Q: What are the two sequences?

A: The target is the large ribosomal subunit protein uL13 from the Parcubacteria group: MNRTPRTRTSASSEAEWHVLNADGRILGRLANEAAQLLLGKHRTDARPHTVCPVYVVVTHTDRVAVTGSKETEKTYYRHTGYPGGLKQRTLAEQRRRDSRRIVLDAVAGMLPKNNLRQLRLGHLKLYRGSEHPHAAQVGTTA

The starting design is an 86-residue minibinder: SEEEMRERLKEMLLARARRNGVDLEPFERMLDELLALDPSEPVDFVEVLDIKDKYTVGLPAPAEIVYNAAMVAVAQFLREVRRRRQ

Backbone model:
């Protein structure tokens, strides 16, 4: 038996990339689809205590659709660092400042609240428009 | 002290990245940007992701996993510093 001491363990999992176009997509449904992909629910080897090598690119976050009156009623908070300094924005204002947070917060809310949530969010790539730097990776998965 | 904890965290993350074969120059630049975020304000995770994503474009998944883990560790450190100052 030929054995050598290991000096490094390498991961051999092939990365899986998906693109979701948010234009005209309802936020809740889009976020749920992204969350299920990040959790690896479509894979037979997904485990609750590991982060799957699944990456999700969401484009056109500026144009994600919301239902009802959420554009004016849903709020996003910004802290100023002082007591009583909590500031808030409507969804409409957040879309103008940075729509990526709308999608990020929605996806984060659909992930299990455990120590892996932020790691899974690291596999989520958000873009306000059509341009992104992942063409090679997305083409590989196709 | 806060500065000592910051340096210990940075050194630990650099050592981990070295063991995983990651090019340390861009990795350290990411750490420096993340650690420069002002902890007296709540951590904006979109900003944290932007910093990490800037340094991981085109990297294979094993390398990005190392960057991602370091990003989360720094984000947690920044929250802890903010908690202690308050």
């Amino acid at each position: 038996m030929n054995r050598t001491p290991r000096t490094r363990t390498s991961a051999s999992s092939e990365a899986e990339w998906h693109v979701l176009n948010a234009d005209g997509r309802i936020l809740g449904r889009l976020a749920n689809e992204a969350a299920q992909l990040l959790l690896g629910k479509h894979r037979t080897d997904a485990r609750p205590h590991t982060v799957c090598p699944v990456y999700v690119v969401v484009t056109h976050t500026d144009r994600v659709a919301v239902t009802g009156s959420k554009e004016t009623e849903k709020t996003y908070y910004r802290h100023t660092g002082y007591p009583g300094g909590l500031k808030q924005r409507t969804l409409a204002e957040q879309r103008r400042r940075d729509s990526r947070r709308i999608v990020l917060d929605a996806v984060a809310g659909m992930l299990p609240k455990n120590n892996l949530r932020q790691l899974r969010l690291g596999h989520l790539k958000l873009y306000r428009g059509s341009e992104h730097p992942h063409a090679a990776q997305v083409g590989t998965t196709a | 002290s806060e500065e000592e904890m910051r340096e210990r965290l940075k050194e630990m993350l650099l050592a981990r990245a070295r063991r995983n074969g990651v090019d340390l120059e861009p990795f350290e630049r990411m750490l420096d940007e993340l650690l420069a975020l002002d902890p007296s304000e709540p951590v904006d995770f979109v900003e944290v992701l932007d910093i990490k994503d800037k340094y991981t474009v085109g990297l294979p998944a094993p390398a990005e996993i190392v960057y991602n883990a370091a990003m989360v560790a720094v984000a947690q450190f920044l929250r802890e510093v903010r908690r202690r100052r308050q």

Q: Where do they meet?

A: The site includes the target's helical residues R100, R101, L104, Q118, L119, L121 and G122, strand residues Y55, H79 and K125, and loop residue P133. The binder faces it with helices 3 and 4 and nearby loops. All structures here are computed, and the effects on binding are predictions drawn from them, not measurements.

Q: Take the starting design as the template, the best so far. What do the binder substitutions R29->K and E64->Q do?

A: R29, in helix 2, has no lasting target contact; E64, in helix 4, rests against target Y55 and forms a salt bridge with K125. Predicted binding is essentially unchanged, so the template stays. Q64 keeps the Y55 contact but loses the bridge, and binder V46 leaves target L104. That bridge appears dispensable.

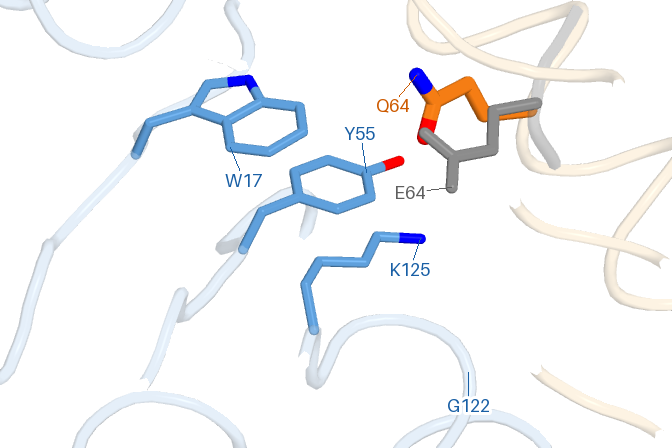
E64->Q near target Y55 and K125, with the old side chain gray, the new one orange and target residues blue. Each close-up shows one of several predicted models, with close polar atoms joined by dashes; some don't hold up in repeat predictions, and the text doesn't count them.

Q: What about F45->N with N68->W?

A: F45, in helix 3, nestles against target L104, Q118 and L121. N68, in helix 4, hydrogen-bonds to the target's L119 backbone and touches G122. The pair is predicted to weaken binding sharply, with no reliable placement of the binder. Asparagine may be too polar for the leucines, or tryptophan too bulky beside G122.

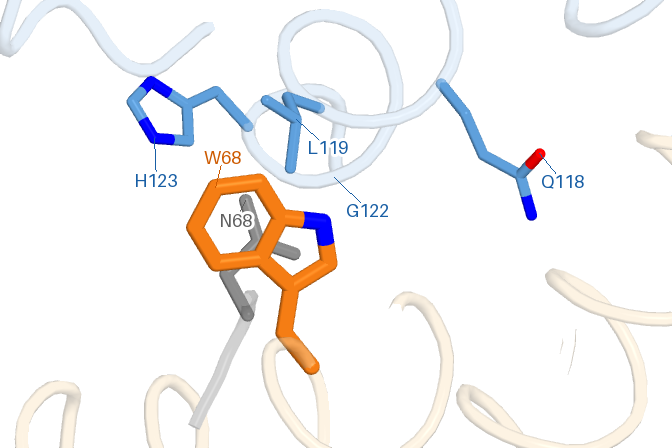
N68->W beside target L119 and G122.

Q: And L49->D with V72->I?

A: L49, in helix 3, touches target L104, while V72, in helix 4, meets Q118 and L119. Binding is predicted to weaken greatly, and the complex becomes uncertain. Putting a charge against a leucine is probably costly, though the larger isoleucine could contribute.

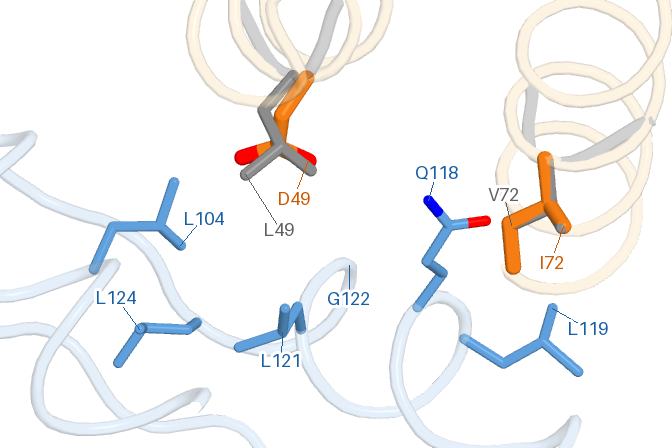
L49->D and V72->I among target L104, Q118 and L119.

Q: Suppose V72->I comes with D53->W instead?

A: Besides V72's contacts, this involves the salt bridge from D53, in helix 3, to target K125. The variant is predicted to weaken binding severely, leaving no dependable arrangement. Tryptophan cannot supply that charge pairing, but isoleucine at 72 remains a suspect too.

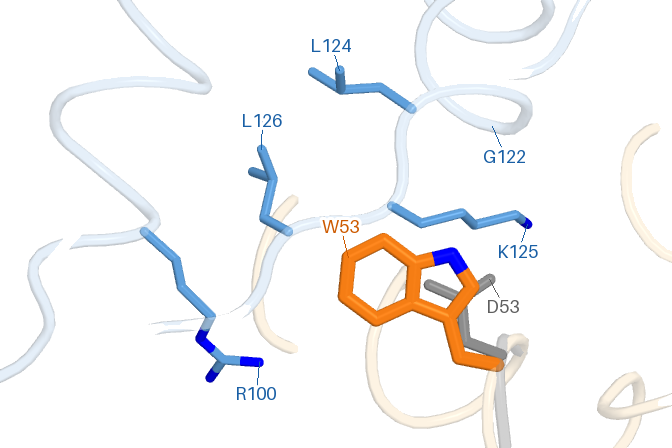
D53->W near target K125.

Q: How do F45->N, V57->L, N68->F and V72->P fare?

A: F45, N68 and V72 line the target stretch from Q118 to G122, and loop residue V57 touches target P133. Together they are predicted to weaken binding greatly, and the binder finds no convincing position. Proline may disrupt helix 4, among several possible causes.

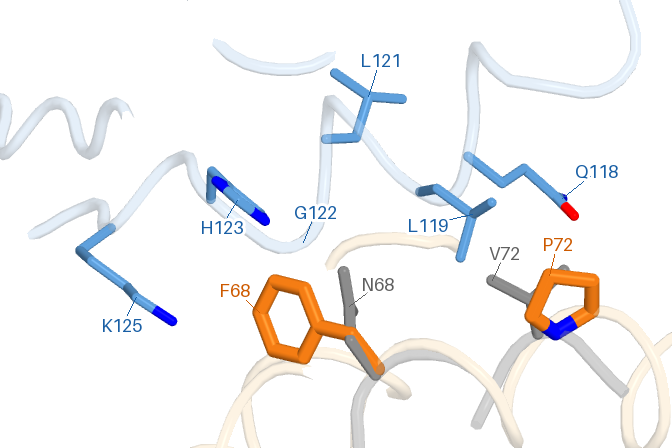
N68->F and V72->P facing target Q118, L119 and G122.

Q: What of P42->Q, K52->E, E64->W and R79->Q?

A: Loop residue P42 lies against target H79. K52, in helix 3, hydrogen-bonds to the target's G122 backbone, close to the similarly charged K125. E64 meets Y55 and K125, and binder R79 grazes Q118. A large weakening is predicted, without a trustworthy complex. Glutamate at 52 might suit K125, but its side chain cannot donate lysine's hydrogen bond; the other substitutions cloud the cause.

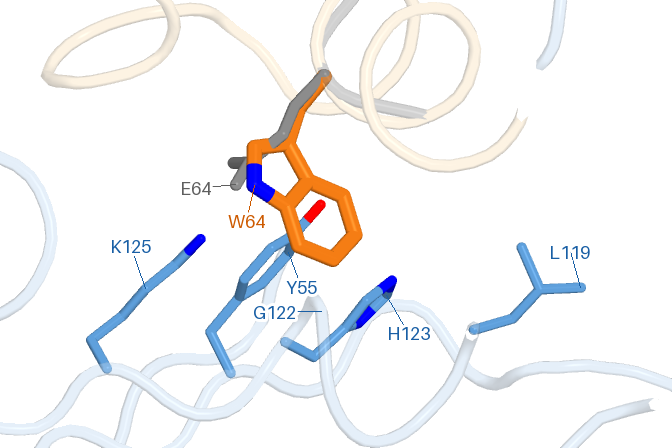
E64->W near target Y55 and K125.

Q: What happens with P42->E and V57->I?

A: These loop residues touch target H79 and P133, respectively. The pair is predicted to strengthen binding and becomes the template. Both contacts persist, E42 adds a backbone-to-backbone hydrogen bond with H79, and binder E41 now reaches target T80. Replacing proline frees a backbone NH, which may help, although isoleucine's extra carbon could matter too.

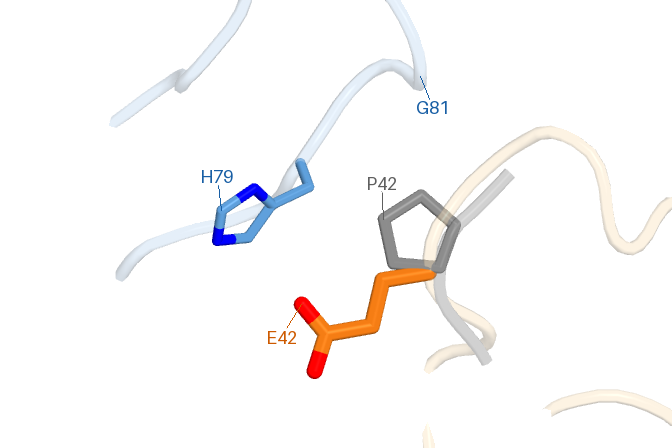
P42->E beside target H79 and G81.

Q: From there, what about E42->Q, F45->Y, L59->V and A69->Q?

A: E42 holds target H79, and F45 meets L104, Q118 and L121. Loop residue L59 has no regular contact; A69, in helix 4, skims target L119. This set is predicted to weaken binding greatly. Q42 loses H79, Y45 trades L104 for A108 and R117, and binder N68 loses its hydrogen bond. Tyrosine's hydroxyl may force a less favorable fit.

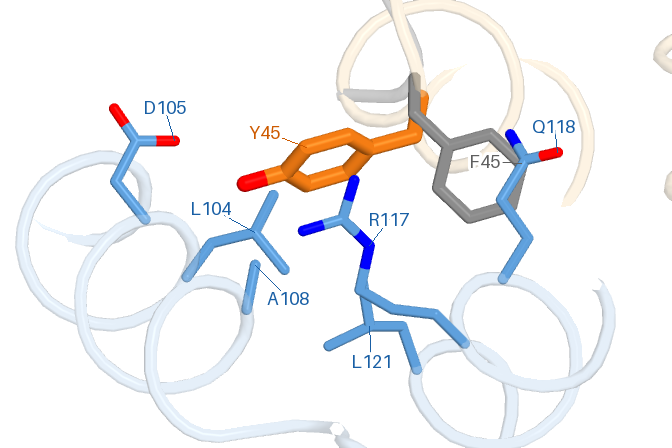
F45->Y among target L104, A108, R117, Q118 and L121.

Q: And L49->D, E64->Q, N68->L and V74->I?

A: L49 touches target L104, E64 meets Y55 and K125, and N68 meets L119 and G122. V74, in helix 4, has no consistent contact. Predicted binding weakens drastically, with no settled orientation. Since E64->Q is tolerated earlier, the charge at 49 and the loss of N68's polar group are likelier causes.

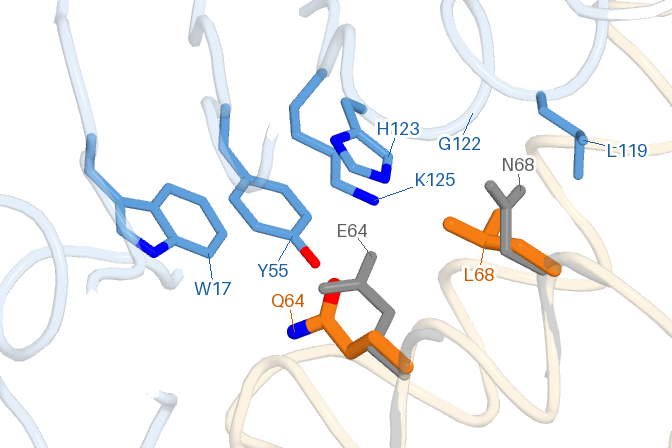
E64->Q and N68->L near target Y55, L119, G122 and K125.

Q: What does F45->H with A61->L give?

A: F45 sits by target L104 and L121; A61, in helix 4, sits against target Y55. The variant is predicted to weaken binding steeply and yields no credible complex. Histidine may be too polar for the leucines, or the new leucine may crowd Y55.

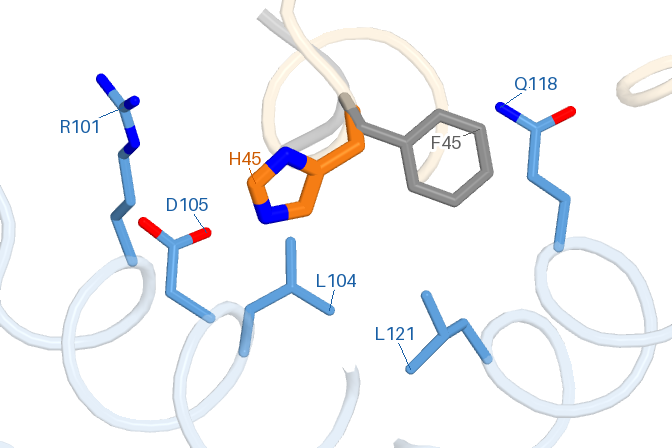
F45->H near target L104, Q118 and L121.

Q: How about K52->G and I65->T?

A: K52 bonds to the target's G122 backbone, and I65, in helix 4, just brushes Y55. Much weaker binding is predicted, and the docking is unresolved. Glycine removes the lysine side chain and may loosen helix 3, while threonine could unsettle helix 4.

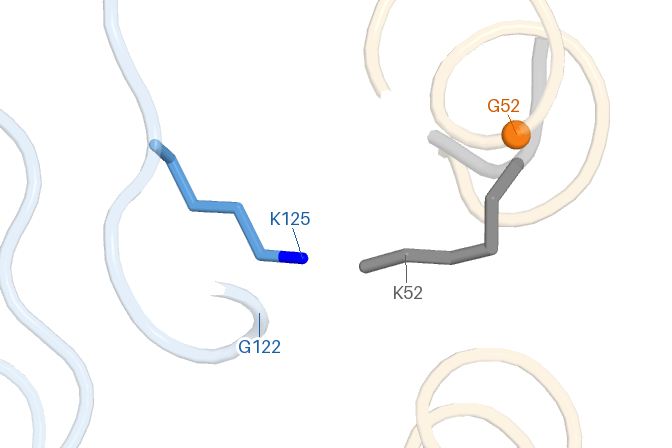
K52->G beside target G122 and K125.

Q: What follows from E42->D and V46->W?

A: E42 has its backbone bond to target H79; V46, in helix 3, lies against target R100, R101 and L104. The pair is predicted to weaken binding. D42 still touches H79 without the bond, W46 loses R100, and binder F45 loses L104, although binder D44 gains a salt bridge with R101. The big indole may push neighboring contacts apart.

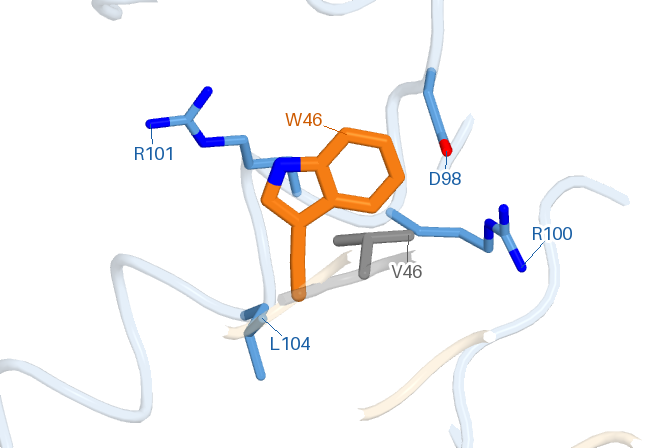
V46->W among target R100, R101 and L104.

Q: And D44->Q with F45->I?

A: In the template, loop residue D44 only grazes target R101, while F45 meets L104, Q118 and L121. These are predicted to weaken binding greatly, leaving the binder's position unclear. Isoleucine is hydrophobic, so its shorter, branched shape may be at fault, or else the lost charge near R101.

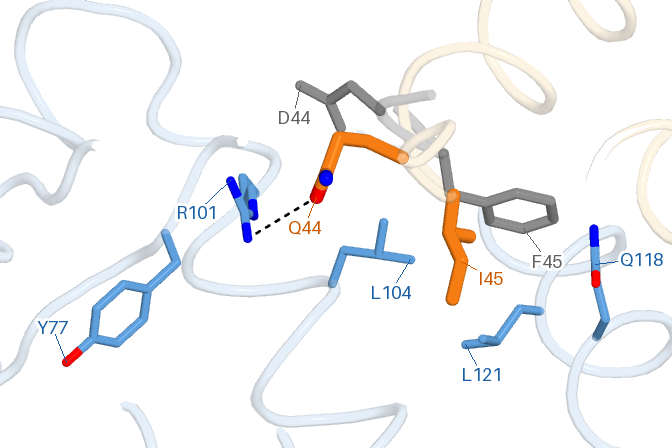
F45->I and D44->Q near target R101, L104 and L121.

Q: What about E42->F, P60->N, E64->D and A69->S?

A: E42 engages target H79, E64 engages Y55 and K125, A69 skims L119, and loop residue P60 has no stable contact. The prediction is a major weakening. D64 keeps its contacts and adds a hydrogen bond to Y55, and binder D44 pairs with R101. However, F42 loses H79, and binder E41 loses T80 and a salt bridge to R78. Detaching this loop plausibly outweighs the gains.

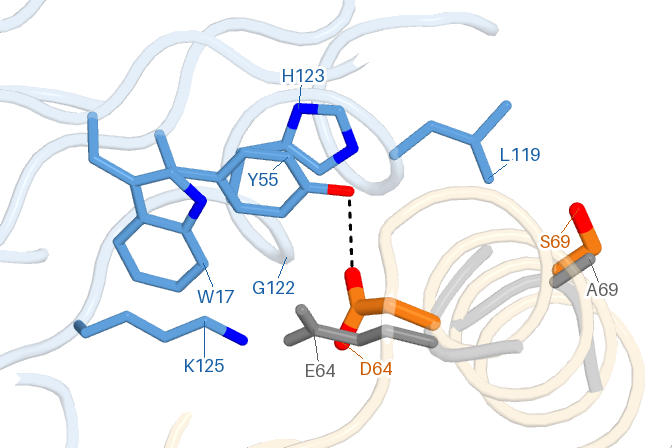
E64->D and A69->S near target Y55, L119 and K125.

Q: How does F45->L with D53->Y turn out?

A: F45 contacts the target's leucines, and D53 pairs with target K125. This variant is predicted to weaken binding heavily, with no well-defined complex. Leucine may fill the space at 45 poorly, and tyrosine cannot form the salt bridge; their effects cannot be separated.

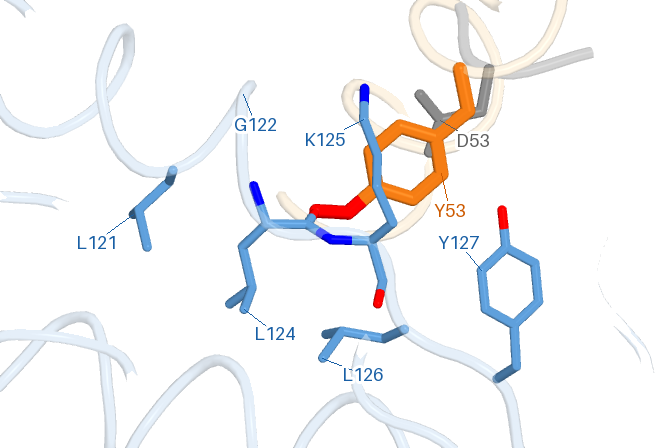
D53->Y near target K125.

Q: What do K10->R and E41->S do?

A: K10, in helix 1, makes no sustained target contact. Loop residue E41 forms a salt bridge with target R78 and touches T80. The pair is predicted to strengthen binding and is carried forward as the template. S41 only brushes target H79, T80 and G81, but binder S40 gains a backbone-to-backbone hydrogen bond with G81, and E42 gains contact with R78 and a salt bridge to R101. R10 stays out of contact, so the smaller serine probably lets the loop settle closer.

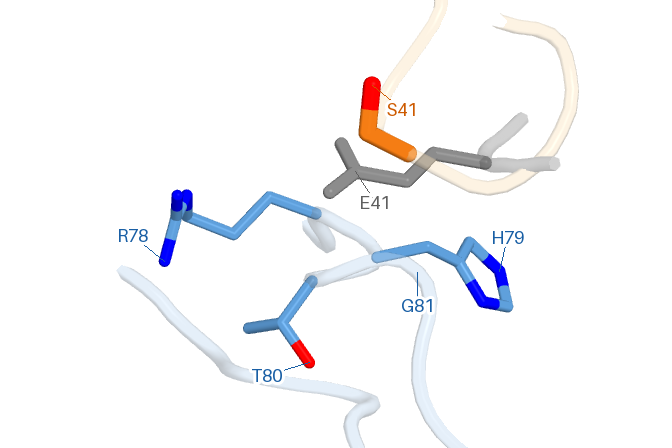
E41->S beside target R78, H79, T80 and G81.

Q: And I57->M, E64->V, N68->L and R79->W?

A: I57 touches target P133, E64 now hydrogen-bonds to Y55, N68 bonds to the L119 backbone, and binder R79 grazes Q118. Binding is predicted to weaken substantially, and no secure placement emerges. Stripping polar groups from helix 4 may be responsible, but nothing isolates that.

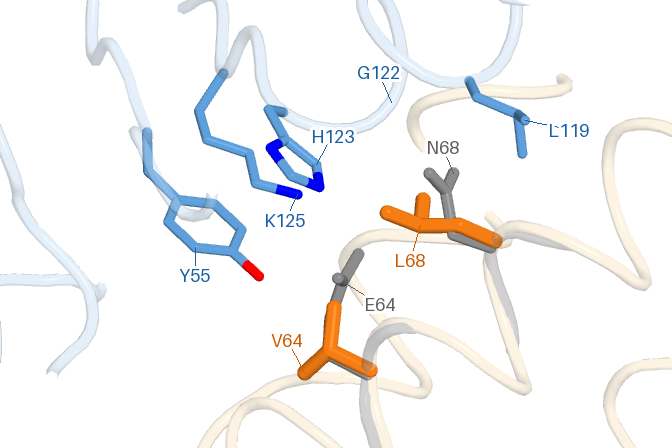
E64->V and N68->L near target Y55, L119 and G122.

Q: What about E42->P, F45->M, V46->L and A75->I?

A: E42 now bonds to the target's H79 backbone and forms salt bridges with R78, R89 and R101. F45 and V46 flank target L104, and A75, in helix 4, scarcely reaches Q118. The set is predicted to strengthen binding and becomes the template. M45 and L46 keep their predecessors' partners, I75 settles against Q118, and P42 retains only its H79 contact. Binder S40, E64 and N68 lose their hydrogen bonds. Better nonpolar fit may outweigh the polar losses, though no single substitution can take the credit.

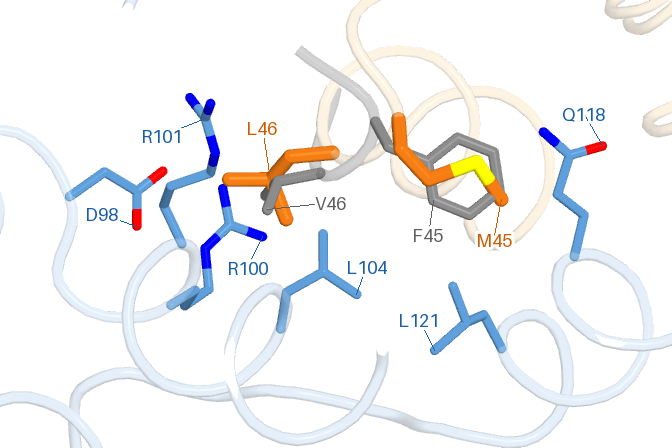
V46->L and F45->M among target R100, R101, L104, Q118 and L121.

Q: Which design is best overall?

A: That last variant, which has a confidently modelled interface and is predicted to bind far more strongly than the start. It carries K10->R, E41->S, F45->M, V46->L, V57->I and A75->I, with proline restored at 42: SEEEMRERLREMLLARARRNGVDLEPFERMLDELLALDPSSPVDMLEVLDIKDKYTIGLPAPAEIVYNAAMVAVIQFLREVRRRRQ

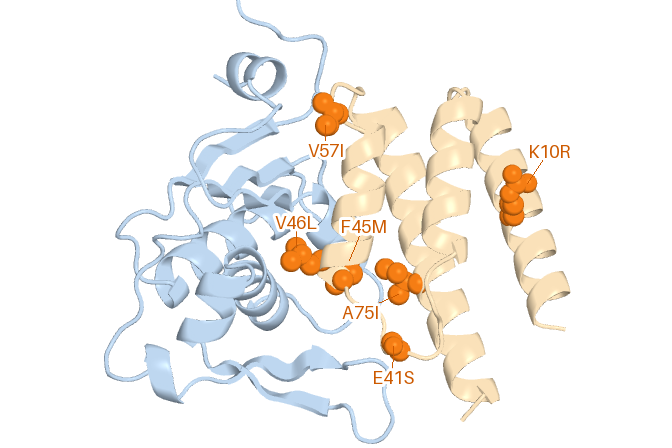
The whole final complex, with the target pale blue, the binder pale orange and side chains that differ from the start as orange spheres.

Q: So what does this target want from a binder?

A: The predictions favor a nonpolar core: methionine or phenylalanine at binder position 45 and leucines at 46 and 49 around target L104, with V72 and I75 against Q118. Shape seems to matter, since variants with leucine or isoleucine at 45 fare badly. Binder A61 and I57 extend the contact to target Y55 and P133.

Around that core, they favor acidic D50 and D53 facing target R100 and K125, K52 reaching the G122 backbone, and a modest asparagine at 68. A small residue at 41 and proline or glutamate at 42 suit the target's H79 region, while the charge at 64 appears optional.

They argue against polar groups at 45 or 49, aromatic bulk at 46, 53 or 68, and isoleucine or proline at 72. Because substitutions always come in groups here, these preferences remain inferences.